Engineer: The target is DNA repair protein RecO from Candidatus Babeliales: MEHFLISHAIVLKNWFPKKNKVTILHEQFGKINLFITEKHEASKLCNGSLIFCDIKKKESSYQCDFLDVYFIPFNPDTYDLYFVHDILKICLNFAPWQIMMQDIFTLILEIYQNLESVTSEQKKIHLLKLFLYLGIFPEDRLLYQIVVQGYRVDIDNIDQILYKALHYCWSSDQI

The starting binder is an antibody Fv, numbered sequentially along each chain: VH: DVQLQESGPGLVKPSQSLSLTCSVTGYSITDGYLWNWIRQFPGNKLEWMGYIRSGGRTGYNPSLKNRVSITRDTSKNQFFLKLNSVTAEDTARYYCTRSKSNDAYWGQGTLVTVSA VL: DIVMTQSQKFMSTSVGDRVSITCKASQNVFFAFAWYQQKPGQSPKLLIYSASNRYTGVPDRFTGSGSGTDFTLTINNMKSEDLADYFCQQEYSGPFTFGAGTKLELK

Co-folded model of the target and the binder:
């Protein structure tokens, strides 16, 4: 059963070489720490990468015995590196451990499909949607209308809301 | 250079088992690739049958469940296909392949005919 | 299973033409998508991987585009050696599935 299901993940942070672990957002297992047995493969793994990883829970750890890389969201000539880093930091800090976050995973993959064409305003909406899915904001009817229903009622307030959320995110470190 | 070569009987009687061997040179079958069996029917339709990968873990096409098994002998650098209870509809050219998202090597394929 | 549909089974073309072959997936396969070329009497050969990247040795007249569910292989300045069967494949979810193929023929 588990051997047939192809499972994908997004690399949130590769801690190599300081720590022999990679934090991923797994399509089915949520946020987990992964130990890759082939250290040469681990050292090459870029943050943000879309990977296929076949994961085995082995007592106190998750181990990967097959790894393939499908997409790397870093091309400084065409992609906004800060936007991608914000996505990863939000997930790293606020995604719950070991809880499937299919909506978040799908959102990130849809963002990746459009990285070459995403506008500054679309980036803001995507980041706010990410925060909303992670439960960081209170249920704000106006914000919900702007982000989820597509109304353009009050765009000027979005910058202030987003800056506060990002500042909170980047001032919160994982141990 | 990596090379894959299929071998086995070209003719199998209905209800019997089909057994094929993929002999691999130039690369270890224990390394981090998928080692697949894929068949091509008359009329050119391709069907992925399954794989074996590092650690000996397997994945199979559900359309073939209970009939297909893939095994390996790492000391001979070979992997094997067994397909049980064959019918004429299993007549195809059978390929072994090595794959990742950015790489694929195919053997030449071997024709297997299922006929009384 | 993810169904890969190549709506044109045959395409007539001439040397020098621009040819576009399409493939539609029944659900989103993101970047886990490949094109294969198969000439008569040969094994399929990987042509394009991850939707848009040319495999080693593939001429730059071959271009893969698309993501998600709609994918296109474009051959610019078609040559006689490009007459072949072309298959799409998804690698996102097992079972890995192929399109039925598109055969390029001379007019």
């Amino acid at each position: 059963m588990e051997h047939f299901l192809i499972s994908h993940a997004i690399v949130l942070k590769n801690w190599f070489p300081k720590k022999n672990k990679v934090t991923i957002l797994h399509e089915q297992f949520g946020k987990i720490n992964l130990f890759i047995t082939e250290k040469h493969e681990a050292s090459k793994l870029c943050n943000g990468s879309l990977i296929f990883c076949d994961i085995k829970k082995k007592e106190s750890s998750y181990q990967c015995d097959f790894l393939d890389v499908y997409f790397i969201p870093f091309n400084p000539d065409t992609y906004d590196l800060y936007f991608v880093h914000d996505i990863l930091k939000i997930c790293l800090n606020f995604a719950p451990w070991q809880i499937m976050m299919q909506d978040i995973f799908t959102l990130i993959l849809e963002i990746y499909q459009n990285l070459e064409s995403v506008t500054s305003e679309q980036k803001k909406i995507h980041l706010l949607k990410l925060f909303l899915y992670l439960g960081i904001f209170p249920e704000d009817r106006l914000l919900y209308q702007i982000v989820v229903q597509g109304y353009r009622v009050d765009i000027d307030n979005i910058d202030q809301i987003l800056y506060k959320a990002l500042h909170y995110c980047w001032s919160s470190d994982q141990i | 250079d990596v090379q894959l070569q299929e071998s086995g009987p070209g003719l199998v009687k209905p209800s019997q088992s089909l057994s094929l061997t993929c002999s691999v040179t130039g690369y270890s079958i224990t390394d981090g690739y998928l080692w697949n069996w894929i068949r091509q029917f008359p009329g050119n339709k391709l069907e992925w049958m399954g794989y074996i990968r590092s650690g000996g873990r397997t994945g199979y096409n559900p359309s073939l469940k209970n009939r297909v098994s893939i095994t390996r002998d790492t000391s001979k650098n070979q992997f094997f296909l067994k397909l049980n209870s064959v019918t004429a509809e299993d007549t195809a050219r059978y390929y072994c392949t090595r794959s990742k998202s950015n790489d694929a090597y195919w053997g030449q394929g071997t024709l297997v005919t299922v006929s009384a | 299973d993810i169904v890969m549909t190549q709506s044109q089974k045959f395409m007539s073309t001439s040397v020098g033409d621009r040819v576009s072959i399409t493939c539609k997936a029944s659900q989103n396969v993101f970047f886990a998508f490949a094109w294969y070329q198969q000439k008569p009497g040969q094994s399929p050969k990987l042509l394009i991987y991850s939707a848009s990247n040319r495999y080693t040795g593939v001429p730059d007249r071959f271009t893969g585009s698309g993501s998600g569910t709609d994918f296109t292989l474009t051959i610019n300045n078609m040559k006689s050696e490009d007459l072949a069967d072309y298959f799409c494949q998804q690698e996102y979810s097992g079972p890995f599935t192929f399109g039925a193929g598109t055969k390029l023929e001379l007019k």

Where does it sit?

Analyst: The heavy chain mainly meets target strand residues F4, D54 and D65 to Y70. The light chain reaches from those strands to a helix carrying L109, Y112 and Q113. All structures and outcomes here come from a model, so they are likely but unverified predictions.

Engineer: How do heavy-chain S101T and light-chain P95G affect the bound state?

Analyst: Its predicted stability is about unaltered. In CDR-H3, threonine keeps serine's hydrogen bonds to target D68 and packing on Y70, but loses the bond to V69's backbone. Glycine in CDR-L3 gives up most of proline's contact with target F4. These losses seem tolerable, and the baseline stays.

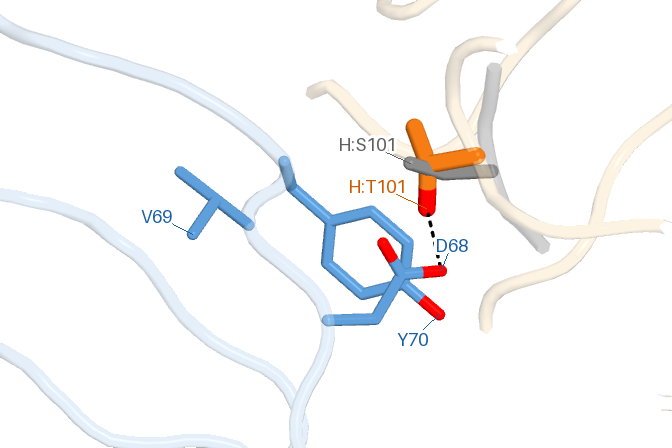
Heavy-chain S101T beside target D68, V69 and Y70, with the old side chain gray, the new one orange and target residues blue. Each close-up shows one of several predicted models, with close polar atoms joined by dashes; the description keeps to bonds found in a majority of the models.

Engineer: Should heavy-chain R57Y with T58G be avoided?

Analyst: Yes, predicted binding drops. R57 in CDR-H2 forms a salt bridge with target D54, despite the like-charged K56 nearby, while T58 hardly reaches the target. Losing the charge may matter, but the model cannot place this candidate reliably.

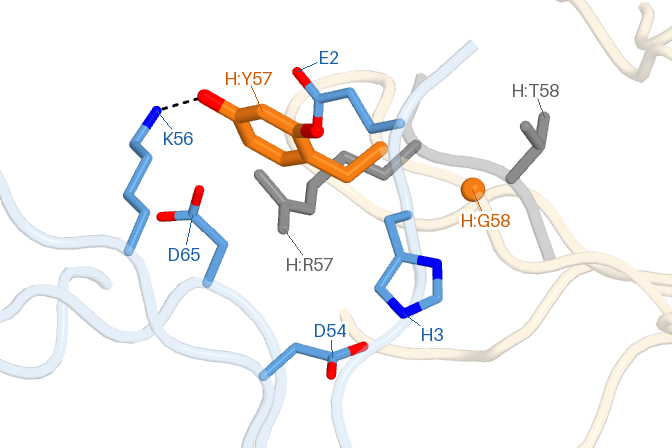
Heavy-chain R57Y and T58G near target H3, D54, K56 and D65.

Engineer: Do heavy-chain Y33M, R57T, Y60L and S101K tighten or loosen the complex?

Analyst: They loosen the modelled complex greatly. Both tyrosines are peripheral, but R57's salt bridge and S101's hydrogen-bonding hydroxyl go together. With no dependable pose, the cause stays uncertain.

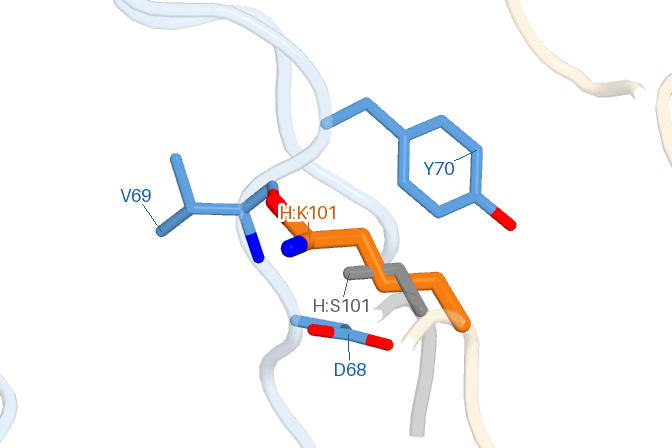
Heavy-chain S101K beside target D68, V69 and Y70.

Engineer: Is heavy-chain R57L with T58H a gain-of-binding candidate?

Analyst: No, it is predicted to lose a great deal. Leucine cannot pair with target D54, and again no trustworthy pose emerges. The pattern suggests a need for positive charge at 57, though that position never changes alone.

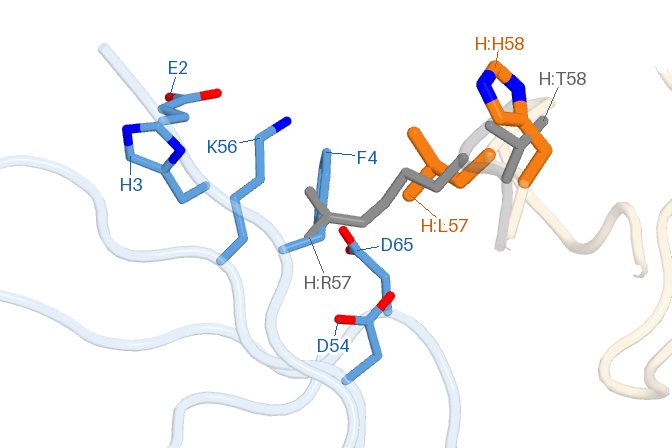
Heavy-chain R57L and T58H near target F4, D54, K56 and D65.

Engineer: Stronger or weaker binding for heavy-chain R53Y?

Analyst: Stronger, the model predicts. This CDR-H2 arginine packs against target D54 and F66 and forms a salt bridge with D54. Tyrosine gives up the bridge, keeps both packing partners and adds I6, which heavy-chain Y51 now also meets. An aromatic ring probably suits this largely hydrophobic patch better. This becomes the baseline.

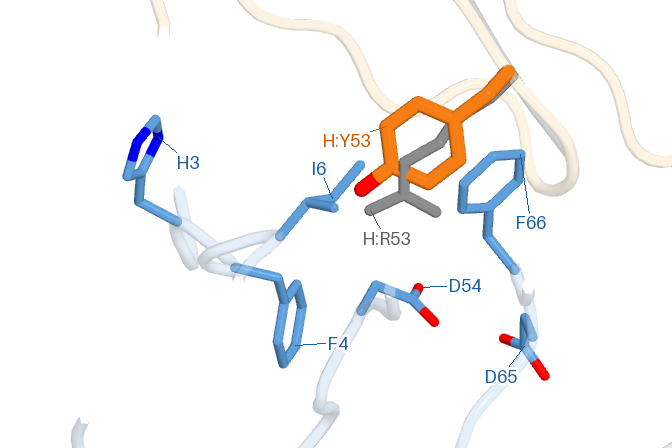
Heavy-chain R53Y among target I6, D54 and F66.

Engineer: What do heavy-chain Y53R and light-chain Y92S do to the bound state?

Analyst: They destabilise it in the model. Arginine regains the D54 salt bridge but loses target I6 and F66. In CDR-L3, serine loses tyrosine's packing on target H8 and its hydrogen bonds to H8 and E27. The reversal at 53 probably contributes, so serine's share is unclear.

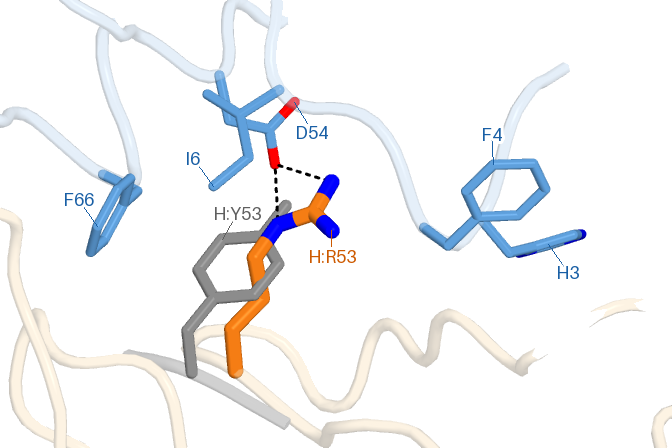
Heavy-chain Y53R among target I6, D54 and F66.

Engineer: Should we avoid heavy-chain G32N with light-chain A32M?

Analyst: No, the pair boosts predicted binding. In CDR-H1, glycine only grazes target F66, whereas asparagine packs against it and hydrogen-bonds to L67's backbone. In CDR-L1, methionine extends alanine's contact with target Y70 to H8 and L50. Both plausibly fill unused space, outweighing a lost bond from light-chain N28 to target Q113. Both enter the baseline.

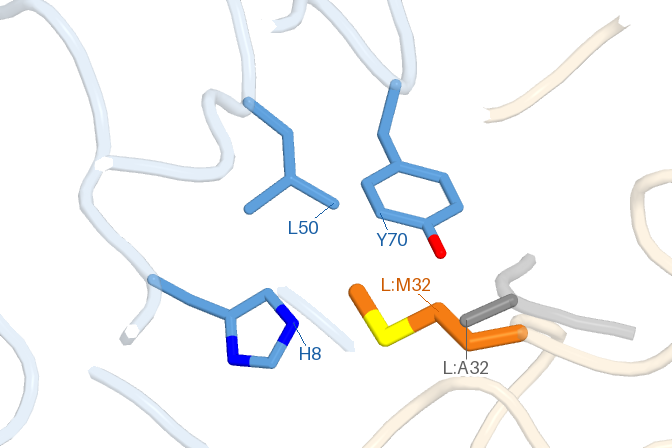
Light-chain A32M beside target H8, L50 and Y70.

Engineer: Does heavy-chain G59V with light-chain F30Y, F31L and E91Q tighten or loosen the complex?

Analyst: The set tightens the modelled complex. In CDR-L1, F30 lies against target L109 and Q113; tyrosine covers T106, L109 and E110, and its backbone hydrogen-bonds to Q113. L31 keeps target F71, Y112 and Q113 but releases L50. Q91 in CDR-L3 retains packing and a side-chain bond to target Y70, losing a backbone bond, while light-chain S50 gains a bond to Y70. V59 in CDR-H2 remains marginal. Wider helix coverage may help, but the credit cannot be divided. All four carry forward.

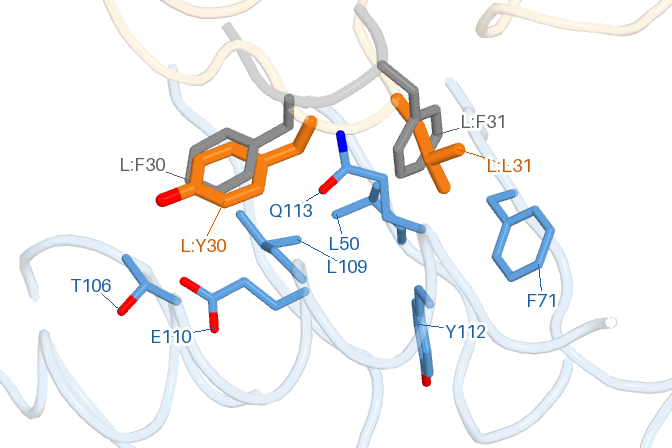
Light-chain F31L and F30Y against target F71, T106, L109, E110, Y112 and Q113.

Engineer: Does heavy-chain N102S count as a gain of binding?

Analyst: No, predicted binding is neutral. Neither side chain at this CDR-H3 position makes lasting contact with the target, so the baseline stays.

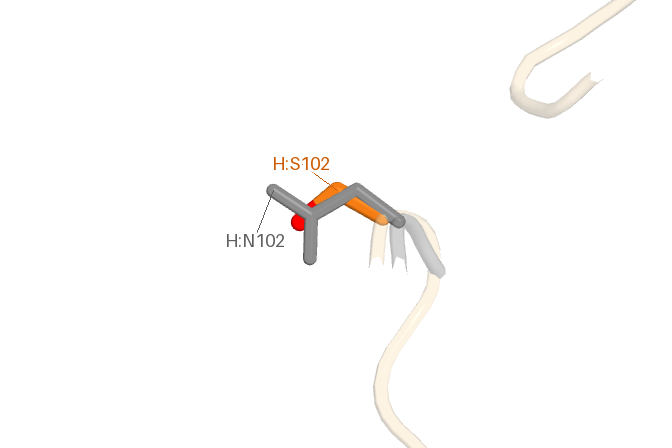
Heavy-chain N102S, with no target residue close enough to draw.

Engineer: Is binding stronger or weaker with heavy-chain Y51R and light-chain L31Y?

Analyst: Weaker, by prediction. Y31 keeps leucine's partners and adds a hydrogen bond to target Y112's backbone, while position 51 in CDR-H2 stays at the fringe. Nearby contacts shift, however: heavy-chain Y53 trades target D54 for F52, and light-chain Y30 loses T106. That rearrangement may cost more than the new bond returns.

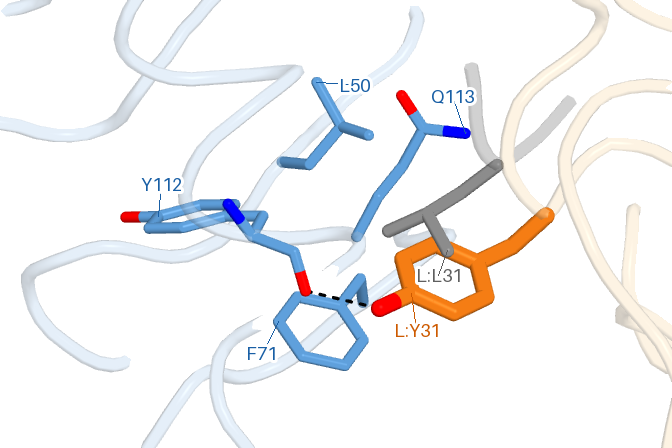
Light-chain L31Y beside target F71, Y112 and Q113.

Engineer: How does the bound state respond to heavy-chain Y33W and S101L with light-chain S50D and F96Y?

Analyst: It is predicted to be destabilised. L101 packs against target F52, D68 and Y70 but cannot make serine's side-chain hydrogen bonds. Light-chain D50, in CDR-L2, loses the bond to Y70's backbone. Positions 33 and 96 remain marginal, and CDR-L1 sheds helix contacts. Added packing apparently fails to cover those losses.

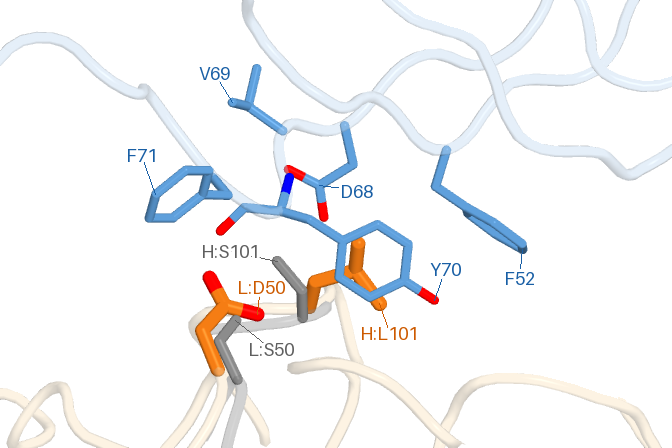
Heavy-chain S101L and light-chain S50D around target F52, D68, V69 and Y70.

Engineer: Is light-chain Y30L one to avoid?

Analyst: Yes, predicted binding drops sharply. Leucine keeps only target L109, losing T106, E110 and the backbone bond to Q113. Neighbouring light-chain L31 also loses target Y112. Hydrophobicity alone seems insufficient here.

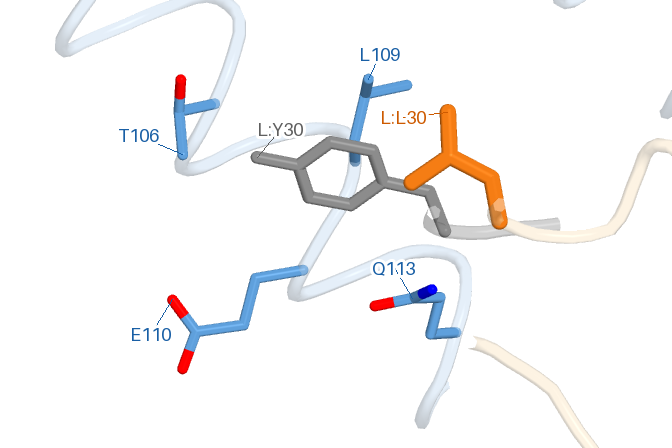
Light-chain Y30L beside target T106, L109, E110 and Q113.

Engineer: Does light-chain Y30N tighten or loosen the complex?

Analyst: It loosens the modelled complex greatly. Asparagine likewise retains only target L109. Since a smaller polar side chain fares like a smaller hydrophobic one, the ring's reach along the helix is probably what counts.

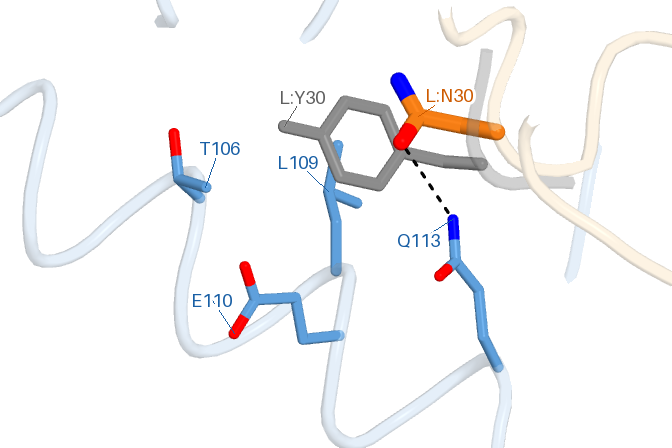
Light-chain Y30N beside target T106, L109, E110 and Q113.

Engineer: Do heavy-chain Y33D and S101R with light-chain L31G and F96M gain binding?

Analyst: No, they lose predicted binding. R101 reaches target F52 and hydrogen-bonds to Y70, but drops serine's side-chain bonds to D68 and V69. G31 abandons the packing on target F71, Y112 and Q113, and light-chain S50 and Q91 lose their bonds to Y70. D33 and M96 offer little contact. Several losses could be responsible.

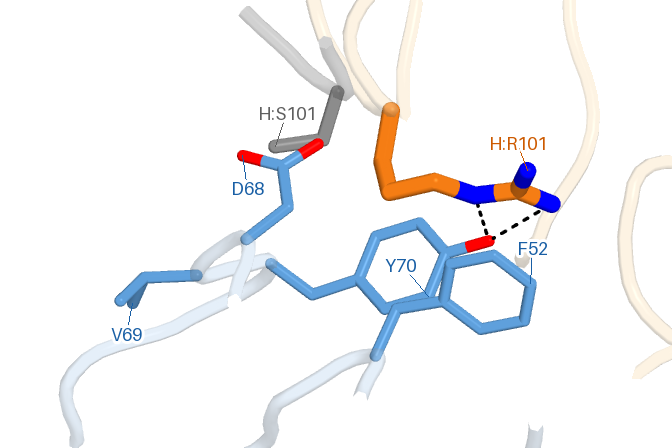
Heavy-chain S101R among target F52, D68, V69 and Y70.

Engineer: Stronger or weaker for heavy-chain R57K with light-chain G94H?

Analyst: Neither; about equal in the model. Lysine preserves the baseline's salt bridges to target D54 and D65, though not its packing on F4. H94 in CDR-L3 adds contact with target F52 where glycine has none. This fits the idea that charge matters at 57. The baseline stays.

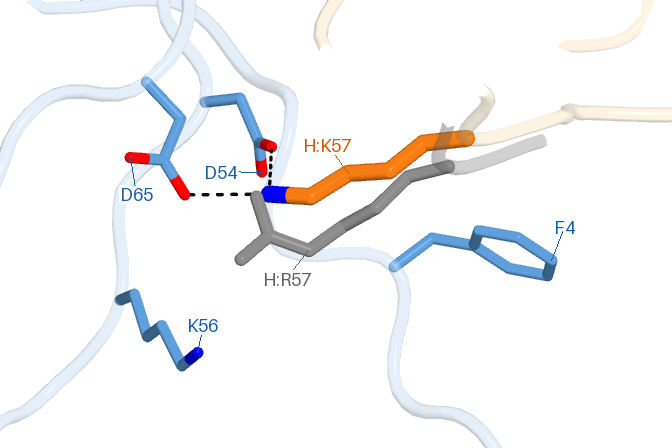
Heavy-chain R57K near target F4, D54, K56 and D65.

Engineer: Which design comes out best?

Analyst: The one carrying heavy-chain G32N, R53Y and G59V with light-chain F30Y, F31L, A32M and E91Q. Its interface is confidently modelled, and its predicted binding is far better than at the start. Its sequence is: VH: DVQLQESGPGLVKPSQSLSLTCSVTGYSITDNYLWNWIRQFPGNKLEWMGYIYSGGRTVYNPSLKNRVSITRDTSKNQFFLKLNSVTAEDTARYYCTRSKSNDAYWGQGTLVTVSA VL: DIVMTQSQKFMSTSVGDRVSITCKASQNVYLMFAWYQQKPGQSPKLLIYSASNRYTGVPDRFTGSGSGTDFTLTINNMKSEDLADYFCQQQYSGPFTFGAGTKLELK

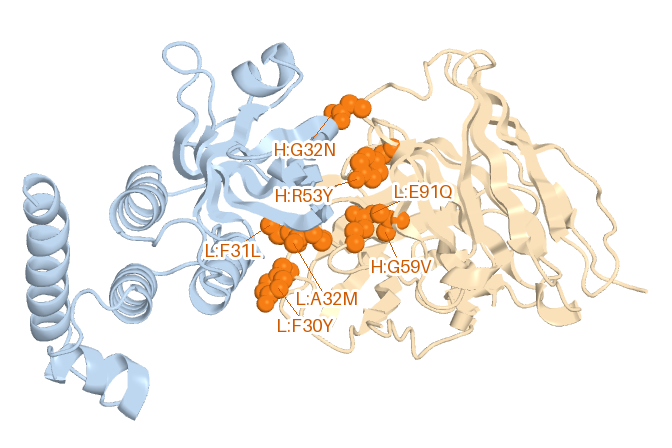
The final complex, with the target pale blue, the binder pale orange and side chains that differ from the start as orange spheres.

Engineer: What does this target want from a binder?

Analyst: On the heavy chain, the predictions favor tyrosine at 53 against target I6, D54 and F66, a positive charge at 57 for D54 and D65, and a small hydroxyl side chain at 101 for D68. On the light chain, they favor an aromatic at 30 along the helix, with tyrosine in the best design.

With less certainty, since these edits come in groups, they favor heavy-chain N32 by target F66 and L67, light-chain L31 and M32 on the hydrophobic surface around L50, Y70 and F71, and light-chain S50 and Q91 bonding to Y70. Light-chain Y92 is worth keeping for target E27.

The clearest thing they warn against is shrinking light-chain 30. Candidates that neutralise heavy-chain 57 or put a large side chain at heavy-chain 101 also fare poorly in the model, though always alongside other edits.